The target is tRNA 2-thiouridine synthesizing protein E from Paucidesulfovibrio.

Target sequence: MATVEFNGKSFEVDEDGFLQSFDGWNPDWVEYVKEQEGIAEITDDHQKVIEFLQDYYKKNGIAPMVRILSKVTGFKLKQIYELFPSGPGKGACKMAGLPKPTGCV

Starting nanobody, numbered sequentially along the chain: QVQLQESGGGLVQAGGSLRLSCAVSGITVSTSLMYWYRQAPGKQRELVAIIFTRGETNYADSAKGRFTISRDNTKNTVYLQMDNLKPEDTAVYYCNASANFVTYWGQGTQVTVSS

Predicted structure:
Amino acid sequence: MATVEFNGKSFEVDEDGFLQSFDGWNPDWVEYVKEQEGIAEITDDHQKVIEFLQDYYKKNGIAPMVRILSKVTGFKLKQIYELFPSGPGKGACKMAGLPKPTGCV
Amino acid sequence: QVQLQESGGGLVQAGGSLRLSCAVSGITVSTSLMYWYRQAPGKQRELVAIIFTRGETNYADSAKGRFTISRDNTKNTVYLQMDNLKPEDTAVYYCNASANFVTYWGQGTQVTVSS
Repeated sequence: MATVEFNGKSFEVDEDGFLQSFDGWNPDWVEYVKEQEGIAEITDDHQKVIEFLQDYYKKNGIAPMVRILSKVTGFKLKQIYELFPSGPGKGACKMAGLPKPTGCV
Repeated sequence: QVQLQESGGGLVQAGGSLRLSCAVSGITVSTSLMYWYRQAPGKQRELVAIIFTRGETNYADSAKGRFTISRDNTKNTVYLQMDNLKPEDTAVYYCNASANFVTYWGQGTQVTVSS
């Protein structure tokens, strides 16, 4: 367990850098992960993925499978990697503030 | 209290058009993910369209090019314009949103497309 300081905010993270709880998420977390991923700019396409991941997690308590993410957002896996270099789990789910899950793919 | 009420369904001939409305109270459509789903007899409920909070949209393959989701933030209402309707579009159409970890569904509106 560790703490990340960014833009005057503190975030509790696990060994892999995921938020310990979704309750700790705020927009500065997006900026932090953006910098860690080397993403130049958060676009509307990034926001579509983040919004859906958070909505799905709020409803179901787990992250969606990639097939579901792709169907709802319209992005194929290749496009998800273009948006999030570390992929749907370590990239998109992390940025969305989901805790490290066994099912985030 | 959150309420979603669909309207605008009915019987229409193939090739025709319908416009569905979802009147929303208790949550704000412009700050929520808003969905249209449908369920045909004997089938599972399936996504038709989504409008994201920033206004971007996406559609199921079966709806692309024929259906348009939109919203009117001043009326707190979401729409589904359905053009070039086909018999396979026959289903009950549901408006869906979530807030505070609770999923809200409308009662559904029947759309029947005759050949």

All structures and binding effects described here are predicted by computation, and none has been measured.

## Design 1: Phe101 to Leu

Carrying Phe101 to Leu, the binder forms a predicted interaction with the target that roughly matches that of the template (the best design so far, here the starting nanobody). Phe101, in CDR3, rests against the target's Lys58, and leucine does the same. Either side chain can cover the hydrocarbon stem of a lysine, so the aromatic ring seems to add little in this arrangement. The template keeps Phe101.

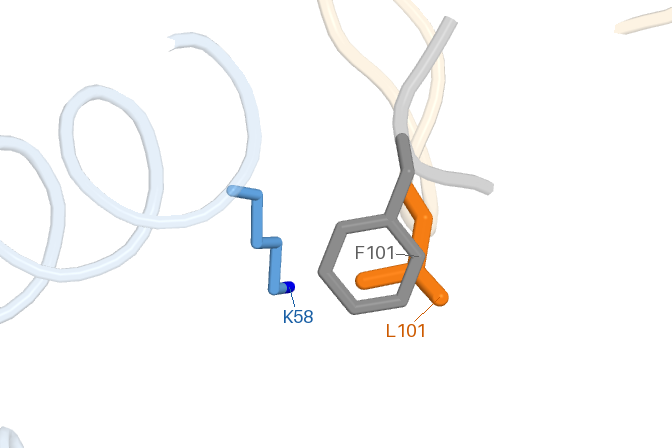
Phe101 to Leu beside the target's Lys58, with the old side chain in gray, the new one in orange and target residues in blue. Each close-up shows one of several predicted models, with close polar atoms joined by dashes; the text goes by what most predictions agree on, which may be fewer bonds.

## Design 2: Asn58 to Asp

For Asn58 to Asp, the model expects binding to fall sharply. Asn58, in CDR2, hydrogen bonds to the target's backbone at Lys71 and Val72, near the end of a helix. With aspartate, the binder has no reliably predicted position on the target. Aspartate is similar in shape but cannot donate a hydrogen bond, and its negative charge probably sits poorly beside backbone carbonyls. The substitution is dropped.

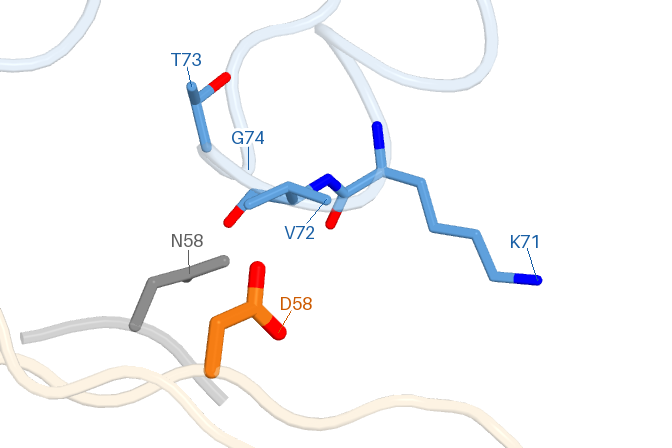
Asn58 to Asp near the target's Lys71, Val72, Thr73 and Gly74.

## Design 3: Asn58 to Ala

The Asn58 to Ala variant of the binder loses much of its predicted affinity, and the model again cannot place it with confidence. Alanine brings no charge, so charge cannot be the whole problem at this position. A lone methyl group probably leaves the target's Lys71 and Val72 without a partner, removing the hydrogen bonds and offering nothing in exchange. Asn58 stays.

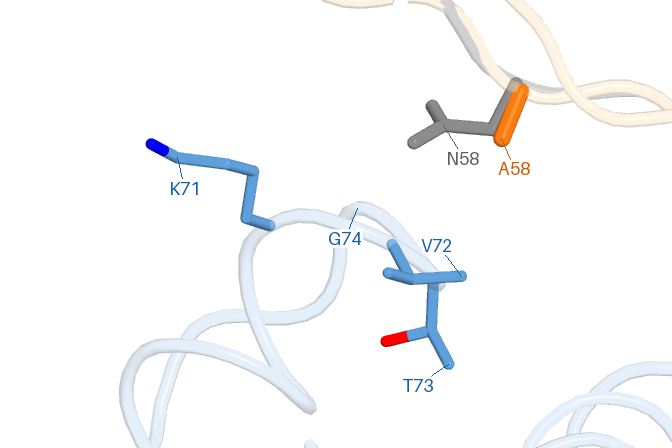
Asn58 to Ala, laid onto the template's pose, with the target's Lys71, Val72, Thr73 and Gly74.

## Design 4: Ile50 to Leu

What Ile50 to Leu does to predicted binding, relative to the template, is essentially nothing. Both isomers lie against the target's Val72 from this CDR2 position, a simple pairing of aliphatic side chains. Elsewhere, the binder's Tyr35 and Thr103 gain contact with the target's Lys59, while its Ser98 loses a hydrogen bond to the target's Asp55. These changes may offset each other. The template retains Ile50.

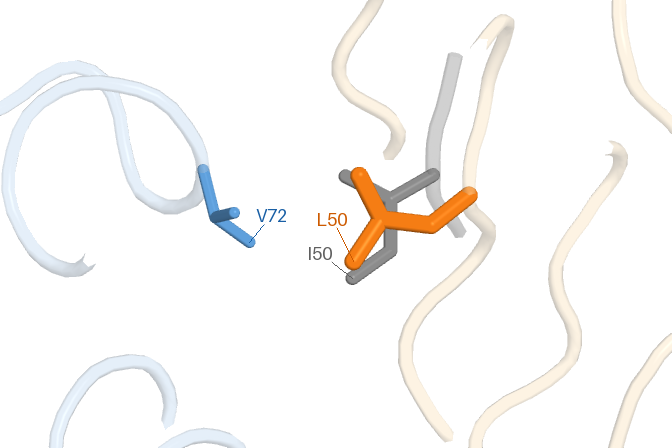
Ile50 to Leu next to the target's Val72.

## Design 5: Thr103 to Ser

Per the model, Thr103 to Ser probably boosts affinity for the target. Thr103, in CDR3, only grazes the target's Lys59, whereas the smaller serine settles against it. The binder's Phe52 also reaches the target's Thr73, and its Phe101 reaches the target's Gln54, although Ser98 lets go of that same Lys59.

Removing a methyl group may let the loop sit closer, but the contacts do not show which small adjustment matters. This design becomes the template.

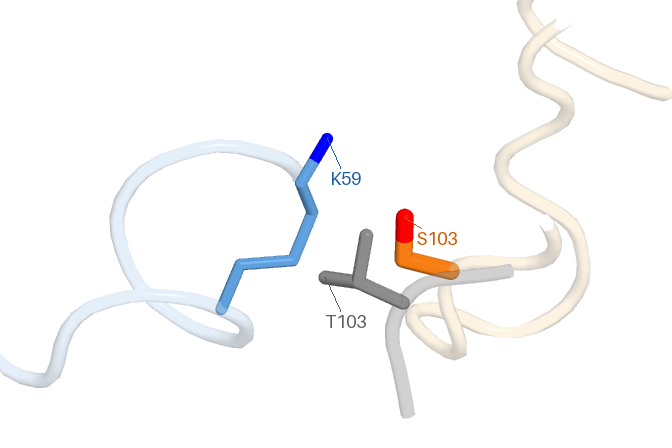
Thr103 to Ser beside the target's Lys59.

## Design 6: Leu33 to Asp

With Leu33 to Asp on the binder, predicted binding is far below the template's. Leu33, in CDR1, lies against the target's Glu51 and Asp55, and the variant yields no dependable model of the complex. Aspartate would give up nonpolar surface and place a negative charge beside acidic side chains, so repulsion is a likely cause. Leu33 is kept.

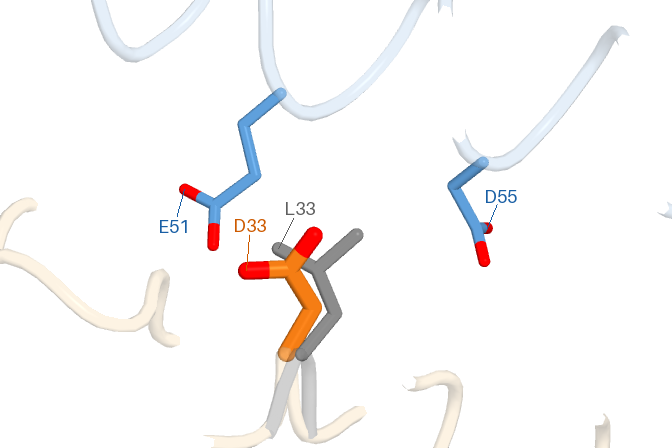
Leu33 to Asp, laid onto the template's pose, with the target's Glu51 and Asp55.

## Design 7: Asn58 to Ala

Carrying Asn58 to Ala, now alongside Ser103, the binder is predicted to interact far more weakly than the template does. In this template, Asn58 both hydrogen bonds to the target's backbone at Lys71 and Val72 and leans on its Val72 and Thr73. With alanine, the placement of the binder is once more uncertain. The gain in CDR3 apparently cannot make up for leaving this patch uncovered, and the template is unchanged.

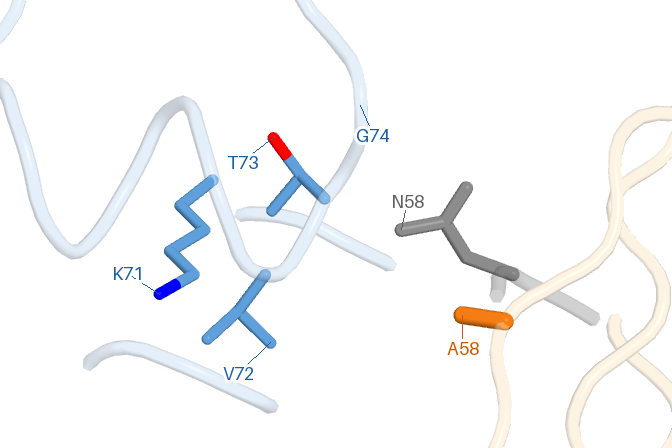
Asn58 to Ala near the target's Lys71, Val72, Thr73 and Gly74.

## Design 8: Asn58 to Ser

For Asn58 to Ser, the model expects binding to drop steeply. Serine only brushes the target's Lys71 and Val72, without the backbone hydrogen bonds that asparagine makes. The binder's Phe52 also loses the target's Thr73. Its Glu56 moves away from the like charge of the target's Asp44, but any relief is evidently too small.

Polarity alone does not seem to suffice here, probably because serine is too short to engage the target properly. Asn58 remains.

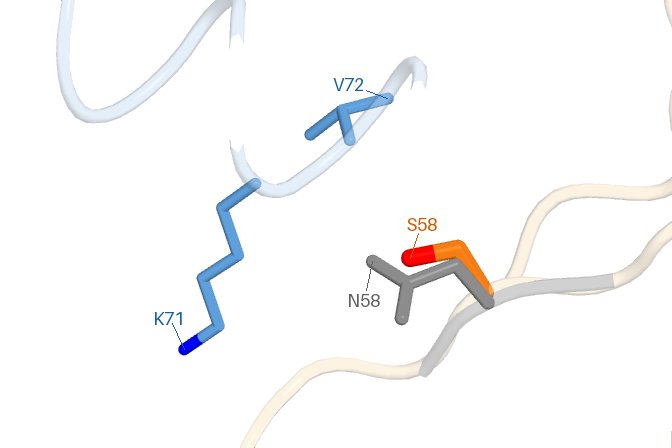
Asn58 to Ser by the target's Lys71 and Val72, with the template laid onto the new pose.

## Design 9: Ser98 to Thr

The Ser98 to Thr variant of the binder gains predicted affinity. Ser98, in CDR3, hydrogen bonds to the target's Asp55, while threonine instead nestles against the target's Lys58 and Lys59. The binder's Leu33 also picks up the target's Phe52, and its Phe101 loses the target's Gln54.

Threonine keeps the hydroxyl and adds a methyl group that can meet the lysines' nonpolar stems. That closer fit may be worth more than the hydrogen bond it replaces. Thr98 joins Ser103 in the template.

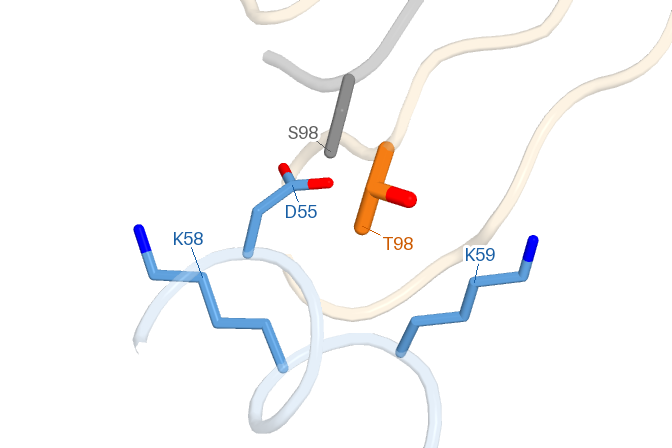
Ser98 to Thr among the target's Asp55, Lys58 and Lys59.

## Design 10: Asn58 to Tyr

What Asn58 to Tyr is predicted to do to binding, relative to the template, is improve it. The hydrogen bonds to the target's backbone disappear, and the ring spreads across the target's Ile68, Lys71 and Val72. This patch offers plenty of hydrocarbon surface, which suits an aromatic side chain. Position 58 therefore seems to need a good hold on the patch, which either asparagine's amide or tyrosine's ring can supply.

The whole binder also shifts. Its Thr31 gains a backbone hydrogen bond to the target's Lys48, its Leu33 meets that same lysine, and its framework Tyr37 meets the target's Lys59. In exchange, Leu33 leaves the target's Asp55, and the binder's Thr53 loses its hydrogen bonds to the target's Glu51. The gain may owe as much to this new pose as to the ring itself. The design becomes the template, carrying Tyr58, Thr98 and Ser103.

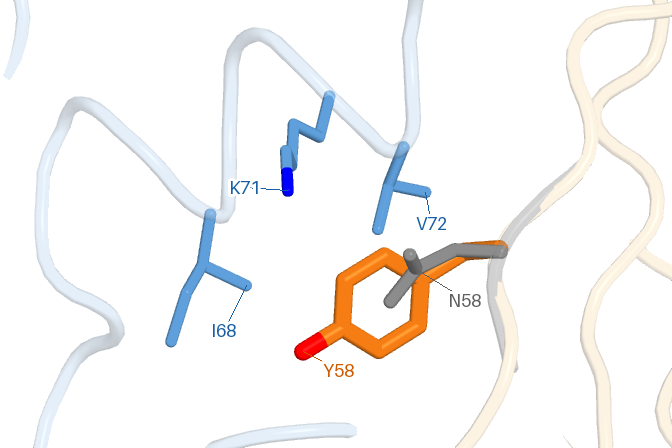
Asn58 to Tyr against the target's Ile68, Lys71 and Val72, with the previous template laid onto the new pose.

## Design 11: Phe101 to Leu

Per the model, Phe101 to Leu on this template probably lowers affinity a great deal. In the shifted pose, Phe101 sits among the target's Trp25, Gln47, Ile50, Glu51 and Gln54, and its backbone hydrogen bonds to that Glu51. Leucine ends up by the target's Phe22 and Lys58 instead. The binder moves too, giving up the contacts that Thr31, Leu33 and Tyr37 gained in design 10.

The same substitution is neutral in design 1, where the ring has only a lysine to lean on. Here its broad, flat face probably fills a site that leucine cannot. A substitution thus needs retesting once the pose changes. Phe101 stays.

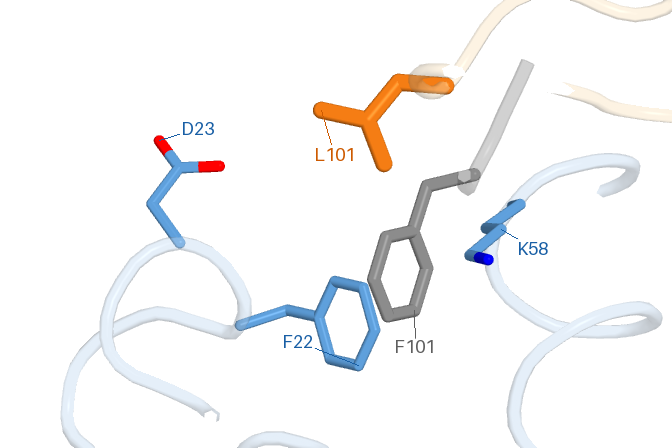
Phe101 to Leu with the target's Phe22, Asp23 and Lys58, and the template laid onto the new pose.

## Design 12: Asn100 to Ile

With Asn100 to Ile on the binder, predicted binding is sharply down against the template. Asn100, in CDR3, hydrogen bonds to the target's Gln47 and, through the backbone, to its Glu51. Isoleucine makes neither bond and has only a glancing contact with the target's Lys58. Its branched, nonpolar side chain cannot replace the amide and may also disturb the loop's shape.

The pose shifts, and the binder's Arg54 and Glu56 form salt bridges with the target's Asp44 and Lys48, respectively. These do not appear to compensate, as the binder's Thr31 and Leu33 lose their hold on that lysine and its Ile50 leaves the target's Val72. Asn100 is retained.

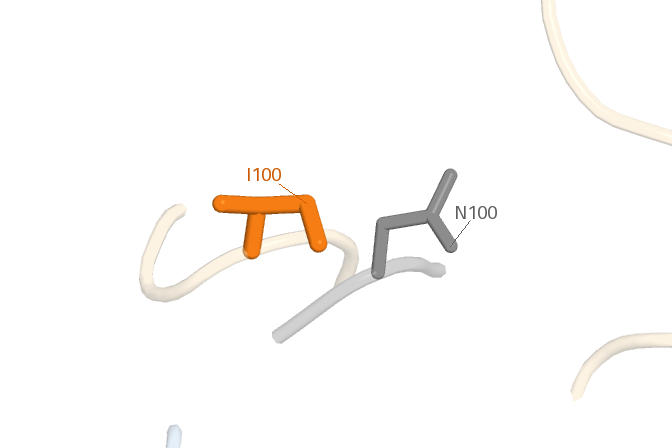
Asn100 to Ile, with the template laid onto the new pose and no target residue close enough to be drawn.

## Design 13: Ile50 to Trp

Carrying Ile50 to Trp, the binder forms a predicted interaction much weaker than the template's. Ile50 fits against the target's Val72, but with tryptophan the model finds no convincing way to dock the binder. Since leucine is tolerated in design 4, albeit in the earlier pose, the likely problem is bulk: the indole may hold the two surfaces apart. The substitution is not kept.

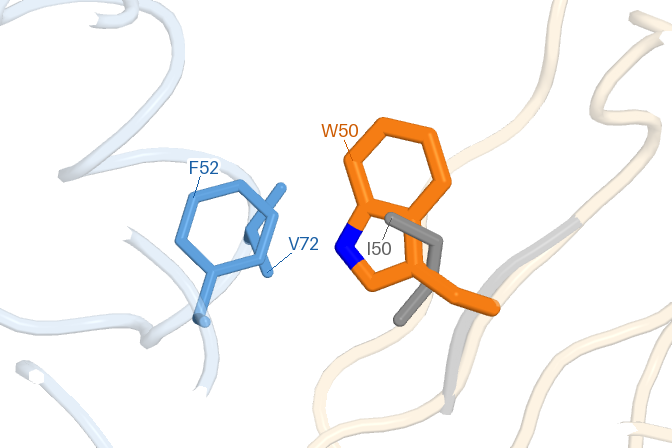
Ile50 to Trp, laid onto the template's pose, with the target's Phe52 and Val72.

## Design 14: Thr98 to Asn

For Thr98 to Asn, the model expects a large fall in binding. In the current pose, Thr98 lies against the target's Glu51 and Asp55 and hydrogen bonds to the latter. The asparagine variant cannot be positioned reliably. Its amide could donate a hydrogen bond in principle, but it is longer and shaped differently. Taken with serine and threonine, this suggests a site suited to a compact side chain bearing a hydroxyl. Thr98 remains.

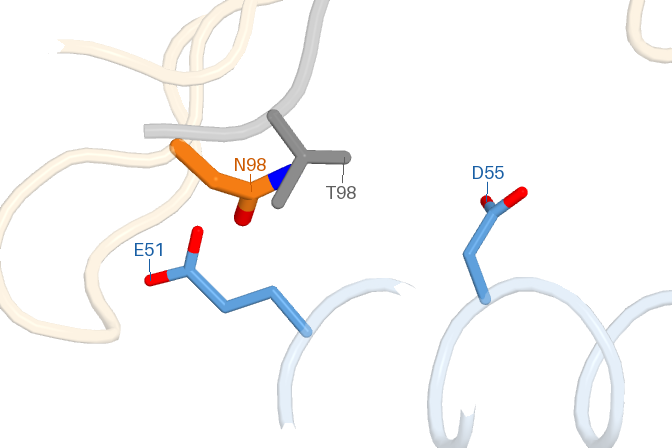
Thr98 to Asn beside the target's Glu51 and Asp55.

## Design 15: Phe52 to Asn

The Phe52 to Asn variant of the binder is predicted to lose a great deal of affinity. The binder's Phe52, in CDR2, spans the target's Lys48, Val72 and Thr73, and without it no clear binding arrangement emerges. A small polar amide probably cannot cover the nonpolar parts of these residues as the ring does. The template keeps its phenylalanine.

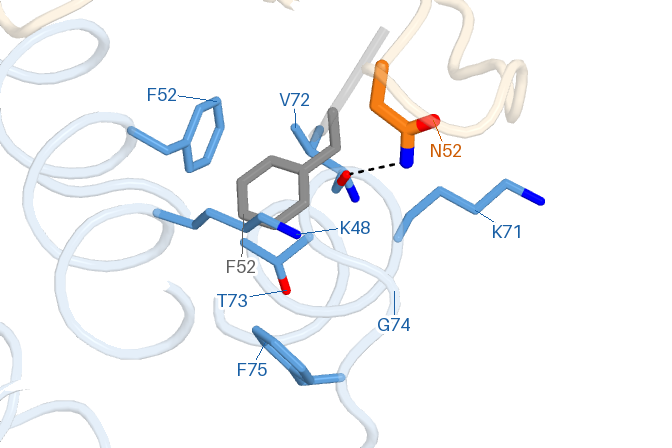
The binder's Phe52 to Asn, with the target's Lys48, Phe52 and the stretch from Lys71 to Phe75.

## Design 16: Glu56 to Leu

What Glu56 to Leu does to predicted binding, relative to the template, is reduce it. Glu56, in CDR2, rests on the target's Thr73 and Gly74, whereas leucine lies by the target's Asp44 and Lys48. The binder shifts much as in design 11: its Thr31 and Leu33 lose the target's Lys48, and its Tyr37 loses the target's Lys59. New contacts, including the binder's Leu33 with the target's Asp55, do not seem to cover the loss.

Glu56 makes no salt bridge in the template, so the contacts do not readily explain why it helps hold the pose. It is kept.

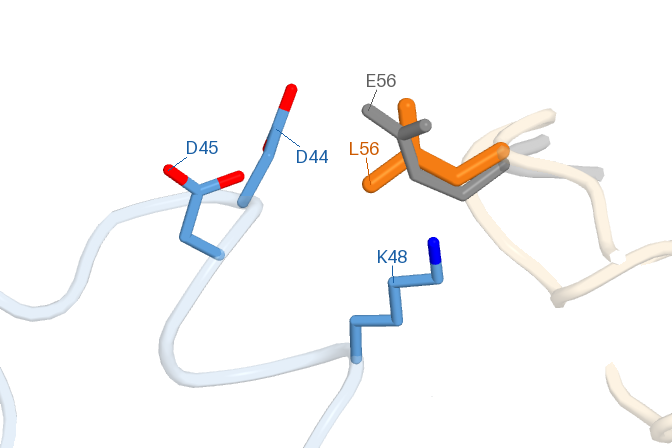
Glu56 to Leu near the target's Asp44, Asp45 and Lys48, with the template laid onto the new pose.

## What the target favors

The best binder overall is design 10, which combines Thr103 to Ser, Ser98 to Thr and Asn58 to Tyr. It is predicted to bind far better than the starting nanobody, with a confidently modelled interface.

Final sequence: QVQLQESGGGLVQAGGSLRLSCAVSGITVSTSLMYWYRQAPGKQRELVAIIFTRGETYYADSAKGRFTISRDNTKNTVYLQMDNLKPEDTAVYYCNATANFVSYWGQGTQVTVSS

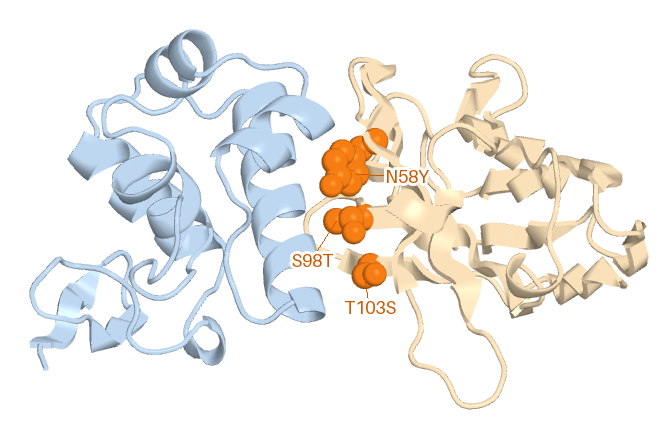
The final complex, with the target in pale blue, the binder in pale orange and the side chains that differ from the start as orange spheres.

The predictions favor a binder whose CDR2 covers the nonpolar surface around the target's Val72. That means aromatic rings at binder positions 52 and 58 and a medium-sized aliphatic side chain at 50, with glutamate preferred to leucine at 56. Asparagine is workable at 58, but tyrosine does better.

Along the target's helix from Gln47 to Asp55, the predictions favor close fit combined with hydrogen bonds. The binder's Phe101 fills the site by the target's Trp25 and Ile50, its Asn100 bonds to the target's Gln47, and its compact Thr98 bonds to the target's Asp55. Uncharged Leu33 suits the surface beside the target's Glu51. Serine is favored over threonine at binder position 103, though it has no evident contact in the final pose. The binder's Tyr35 also hydrogen bonds to the target's Asp55, and its Arg54 forms a salt bridge with the target's Asp45, but neither is tested by substitution.

In the binder, the predictions argue against aspartate at 33 or 58, very short side chains at 58, tryptophan at 50, and asparagine at 52 or 98. Once Tyr58 has shifted the pose, they also disfavor trading the amide at 100 or the ring at 101 for an aliphatic side chain.